Designing a minibinder against an O-methyltransferase from Enterobacterales

An aspartate stands out at this site on an O-methyltransferase from Enterobacterales, placing a negative charge near the end of a largely hydrophobic strand. Beside that strand lies a helix rich in leucine.

The target sequence, possibly a single domain, is: MPSENSYSHEDVILHPEKYVNYGFSIYPSQGDLIYLLCRAIGAKRVIDFATSLGMSALYFAAAMKDNGGGQVFGSELVSEKAKIAMTNLEGAGLQQYVDIKVGDARRTLRTVDGPIDFALIDGWPGNDGGSLAREVMEIIRPELRVGALIMDDNGEPDFMEYTHNVVVK

The starting minibinder, 71 residues long, is: MEELNFFILIDLDSDGNIQYAYLFPEDDDDDDDSDVEVEYLGDEIIIYFPDYVAHIYRDGDGWKAELEKKS

All structures and effects here are model predictions, with no experimental test behind them. The aspartate is target D152, and the binder's first strand pairs with the target backbone from G147 to that residue. Binder strands 5 and 6 cover the helix spanning target S29 to I41. Each step mutates the binder and is compared with the running best, initially the starting design.

Step 1. L9->A shortens a first-strand leucine that rests against target I150 and F159. I'd call it a predicted loser for binding. No reliable complex emerges, perhaps because alanine covers too little of this hydrophobic patch.

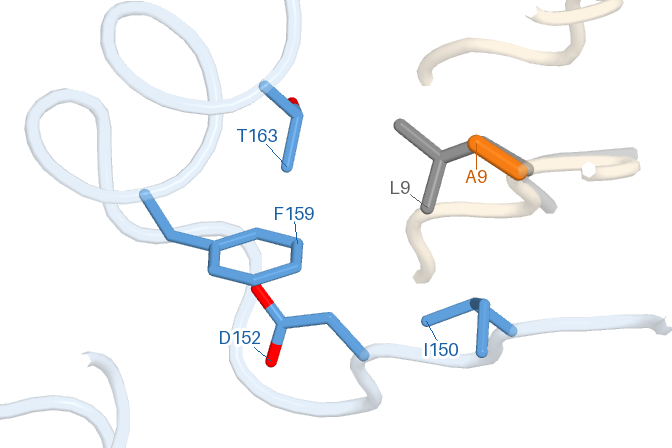
L9->A is shown near target I150, D152, F159 and T163, with the old side chain gray, the new one orange and target residues blue. The close-ups each come from a single predicted structure, whose polar contacts are dashed; only those that persist from model to model count as bonds in the text.

Step 2. W63->H replaces a strand 6 tryptophan that hydrogen-bonds to the backbone of target S29 and lies against S29, D32 and L33. Its computed effect on binding is unfavorable. The variant cannot be placed with confidence. Histidine can also donate a hydrogen bond, but probably lacks the reach and broad surface of tryptophan.

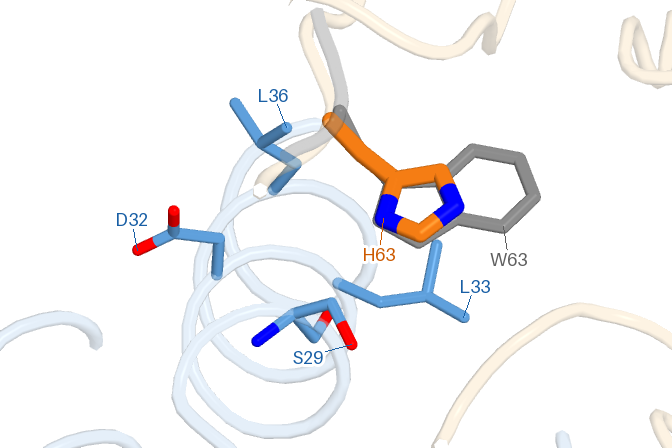
W63->H is shown with target S29, D32, L33 and L36.

Step 3. D11->Y removes a first-strand negative charge close to that of target D152. With this mutation, the target is predicted to find the binder a looser partner. The pose becomes uncertain, so any relief of repulsion may be outweighed by the difficulty of fitting a large ring.

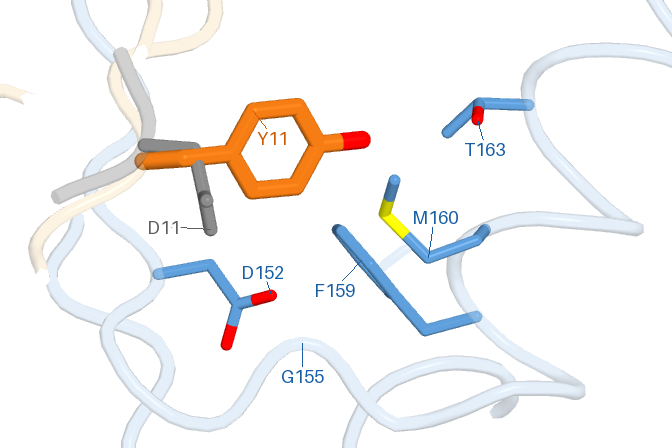
D11->Y is shown with target D152, G155, F159, M160 and T163.

Step 4. I47->V trims a strand 4 residue that only grazes target L37 and L149. I'd call this a loser for predicted binding. There is no trustworthy pose to inspect, though the missing methyl group might support the binder's own packing.

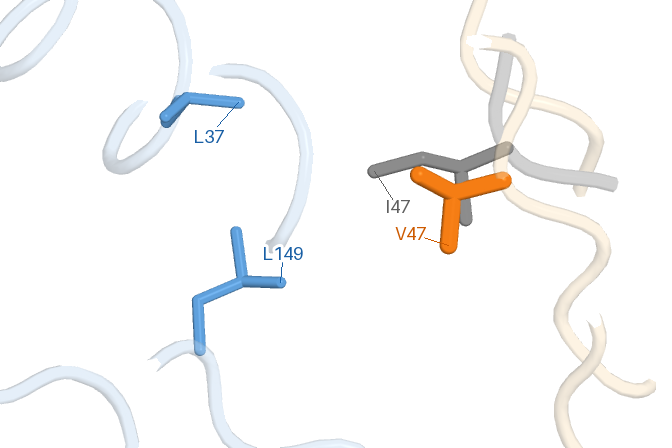
I47->V is shown with target L37 and L149.

Step 5. I56->F puts an aromatic ring on strand 5, where isoleucine contacts target L37. The modelled effect on binding is favorable, and the variant becomes the running best. F56 reaches target L33, L36, L37 and A40. Broader coverage of this nonpolar helix face likely outweighs binder F7 losing touch with target M137 and I150.

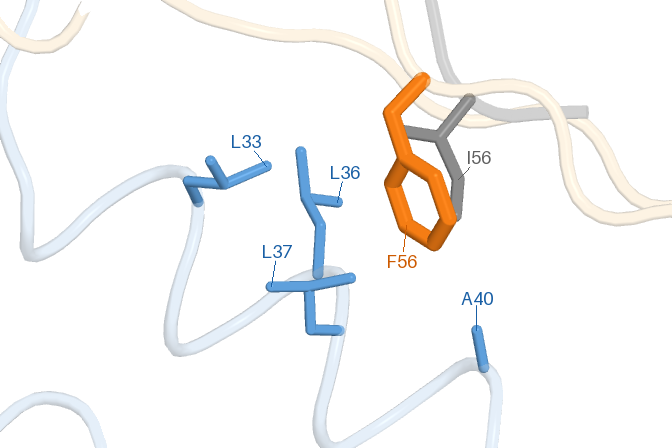
I56->F is shown with target L33, L36, L37 and A40.

Step 6. D30->P alters a helical residue in the binder's acidic stretch, with no lasting target contact. The target is expected to find this a tighter partner, so P30 joins F56 in the running best. Proline makes no steady contact either, while binder F7 regains target M137 and I150 and leaves L144. A stiffer backbone or reduced charge might help, but the contacts do not settle it.

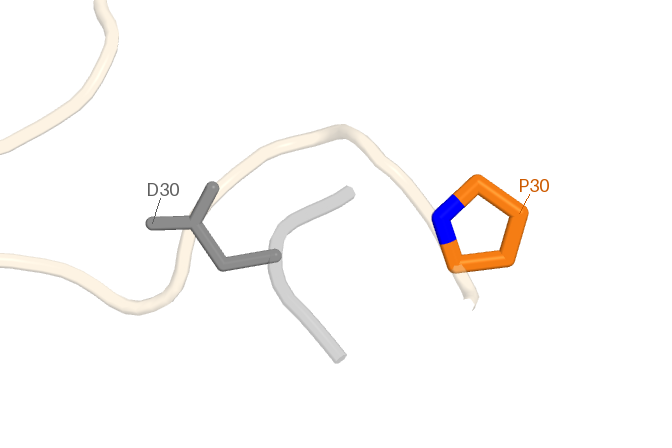
D30->P is shown with the old binder laid onto the new pose and no target residue close enough to draw.

Step 7. L12->M changes a first-strand residue that touches target Q30, L33 and M151 and shares a backbone hydrogen bond with D152. I'd call it a loser in the binding prediction. M12 keeps Q30 and the backbone bond but loses L33 and M151, and binder W63 loses a backbone hydrogen bond to target D32. Branched leucine seems to fill this corner better than flexible methionine.

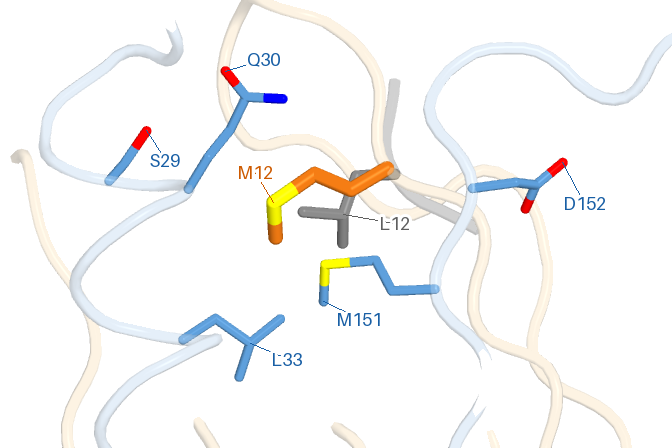
L12->M is shown with target S29, Q30, L33, M151 and D152.

Step 8. F56->V shrinks the side chain spanning target L33, L36, L37 and A40. The predicted effect on binding is strongly unfavorable. Valine reaches only L36, binder I10 loses target L37, and binder F7 and F24 shift their contacts. The small side chain probably leaves the helix poorly covered.

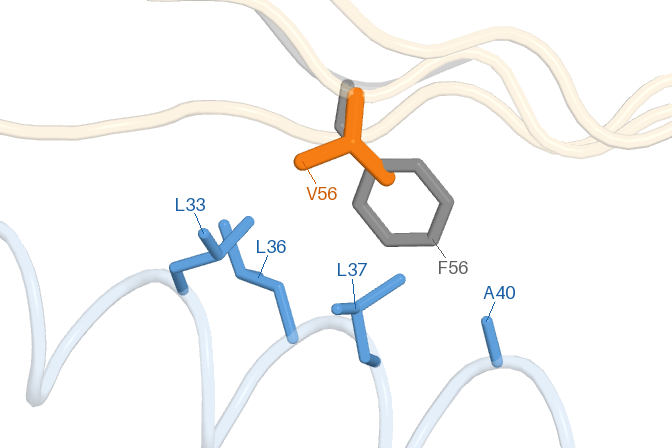
F56->V is shown with target L33, L36, L37 and A40.

Step 9. I18->Q and P25->A change loop residues that lightly brush target L33 and V167, respectively. With both, the target is predicted to find the binder a much looser partner. No dependable pose results. Added polarity or a freer loop could be responsible, but the two mutations cannot be separated.

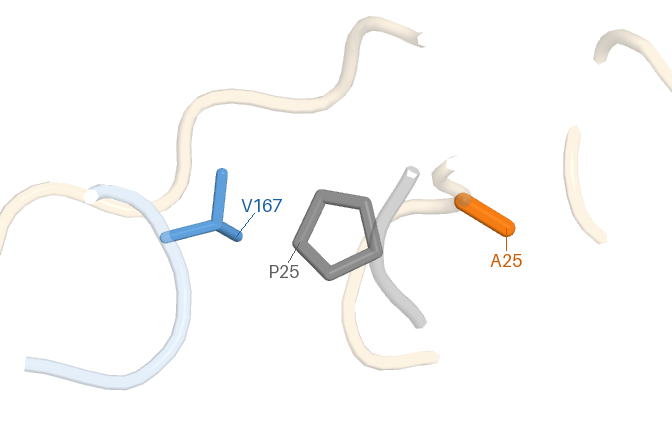
P25->A is shown near target V167, with the variant laid onto the earlier design's pose.

Step 10. F56->I restores the original residue in place of the ring contacting target L33, L36, L37 and A40. I'd call it a heavy loser for predicted binding. The binder's placement becomes unreliable, although the starting design held a pose with I56 and D30. As with valine, a smaller side chain seems a poor substitute for the ring.

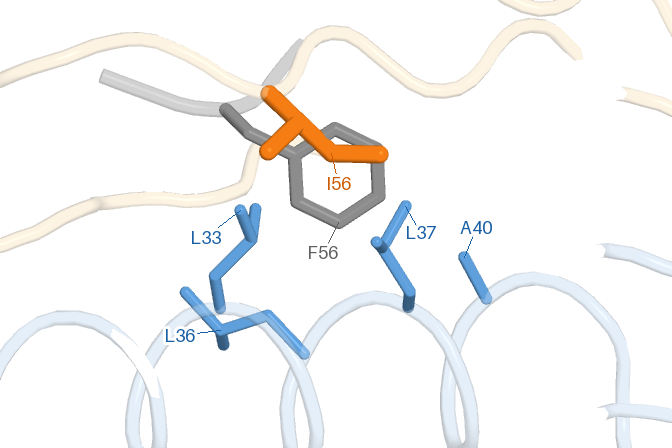
F56->I is shown with target L33, L36, L37 and A40.

Step 11. L4->W enlarges a loop residue with no stable target contact, and L67->M replaces a strand 6 contact with target A40. Their joint computed effect on binding is unfavorable. W4 finds no steady partner, M67 keeps A40, and binder D11 stops packing against target D152. These small shifts do not explain the loss or single out either mutation.

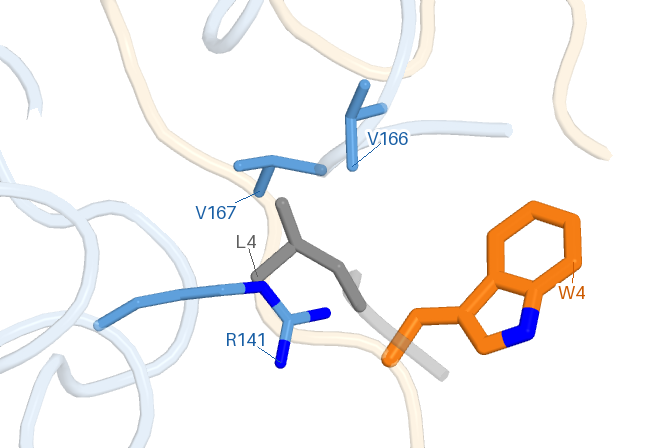
L4->W is shown with target R141, V166 and V167.

Step 12. L9->V shortens the leucine against target I150 and F159. The target is predicted to find this an essentially unchanged partner, and the running best keeps leucine. V9 only skims I150, while binder F7 trades target I150 for R141, L144 and A148, and binder D11 loses its packing with target D152. Valine suits strands and is bulkier than alanine, which may explain why it is tolerated, although the binder has also changed since step 1.

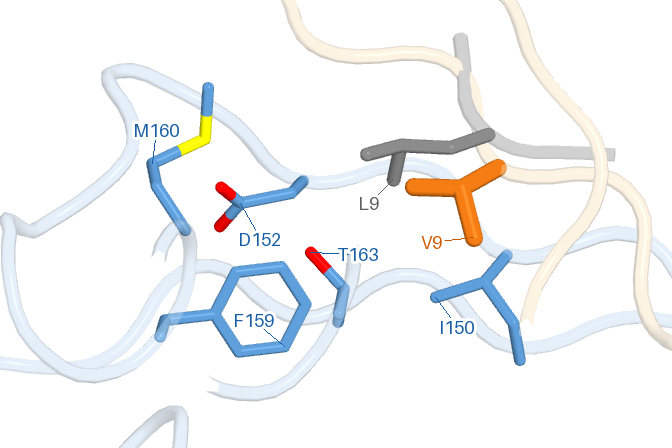
L9->V is shown with target I150, D152, F159, M160 and T163.

Step 13. Y40->A removes a ring from binder strand 3 that has no persistent target contact. I'd call it a major loser for modelled binding. Alanine makes no steady contact either, so the interface offers no explanation. The tyrosine may support the binder's fold.

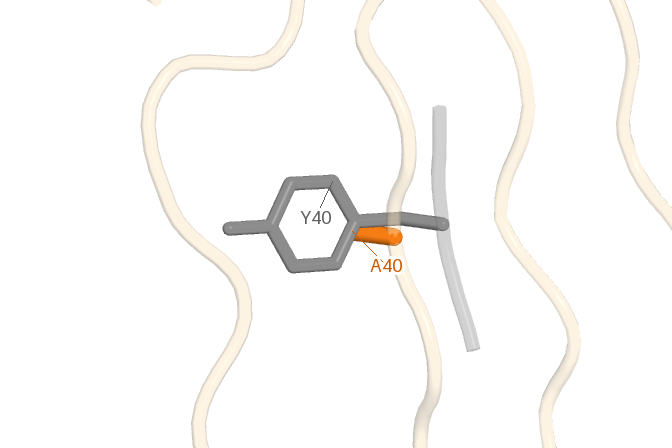
Y40->A is shown with no target residue close enough to draw.

Step 14. I10->D puts a charge on a first-strand residue that contacts target L37 and forms backbone hydrogen bonds with I150 and D152. Its predicted effect on binding is strongly unfavorable. The model finds no convincing complex. Burying a carboxylate against leucine is likely costly, and aspartate is also a poor strand former.

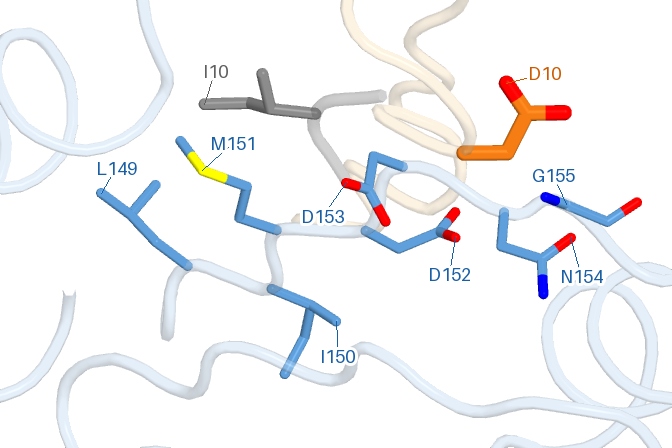
I10->D is shown along target L149 to G155, with the variant laid onto the earlier design's pose.

Step 15. E2->Q and N5->R alter the binder's N-terminal loop, where E2 has no regular contact and N5 just reaches target V146. The target is expected to find this a roughly unchanged partner, and neither mutation is kept. Both new residues graze V146, while binder L4 gains target L144 and binder I18 settles against target L33. This edge seems tolerant of polar substitutions.

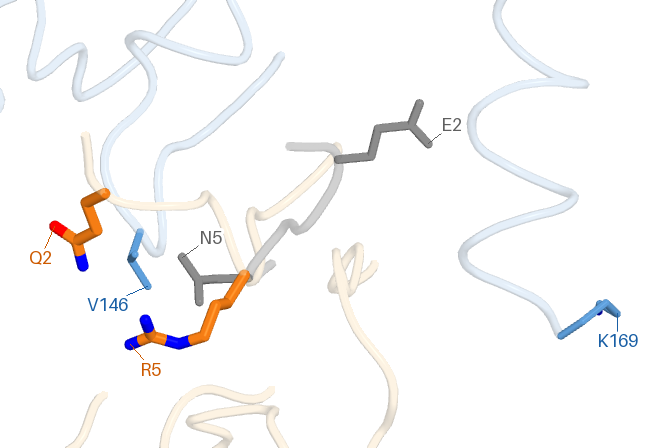
E2->Q and N5->R are shown with target V146 and K169.

Step 16. E3->L makes a loop residue hydrophobic where it has no sustained target contact. I'd call it a predicted loser for binding. Leucine finds no partner. Binder F6 loses packing with target G147, while binder F7 gains target A148 and binder E26 hydrogen-bonds to target H164. These mixed changes leave the cause unclear.

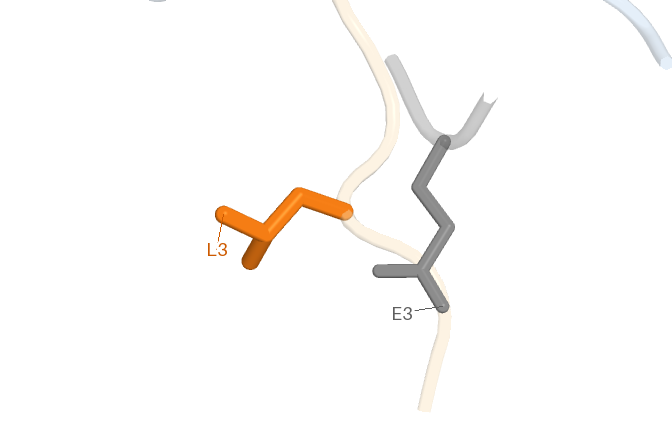
E3->L is shown with the old binder laid onto the new pose and no target residue close enough to draw.

Step 17. D15->N neutralizes a loop residue without steady target contact, and A65->L enlarges a strand 6 residue touching target L36. The computed effect on binding is favorable, and both enter the running best. N15 brushes target S29, and L65 covers target L36 and A40. Binder F7 trades target I150 for R141 and L144, and binder L9 gains target T163. Fuller helix coverage is a plausible reason, but neither mutation is tested alone.

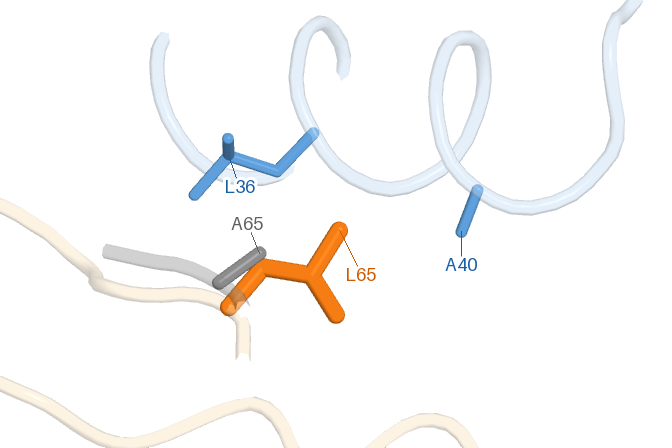
A65->L is shown with target L36 and A40.

The best design overall carries D15->N, D30->P, I56->F and A65->L. It has a confidently modelled interface and is predicted to bind far better than the start.

Its sequence is: MEELNFFILIDLDSNGNIQYAYLFPEDDDPDDDSDVEVEYLGDEIIIYFPDYVAHFYRDGDGWKLELEKKS

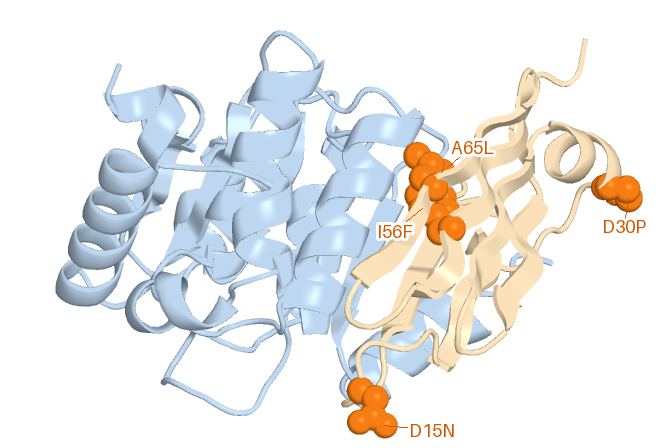
The final complex is shown with the target pale blue, the binder pale orange and side chains that differ from the start as orange spheres.

For this target, the predictions favor a binder strand that pairs with the backbone from G147 to N154 and offers hydrophobic side chains on both faces. Binder position 9 takes leucine or valine near target I150, I10 meets target L37, and L12 meets target Q30 and M151. Binder D11 remains despite neighboring target D152, and in the final model it hydrogen-bonds to the backbone of target N154 and G155.

Over the target helix, the predictions favor large side chains: binder F56 across target L33, L36, L37 and A40, and binder W63 at target S29 and L33. Binder L65, introduced together with N15, extends that cover. Away from the interface, they favor binder P30 and Y40.

They weigh against shrinking binder residues 47, 56 or 63, and against alanine at 9, aspartate at 10, tyrosine at 11 or methionine at 12. Adding hydrophobic residues to the binder's N-terminal loop brings no predicted gain in the variants tried.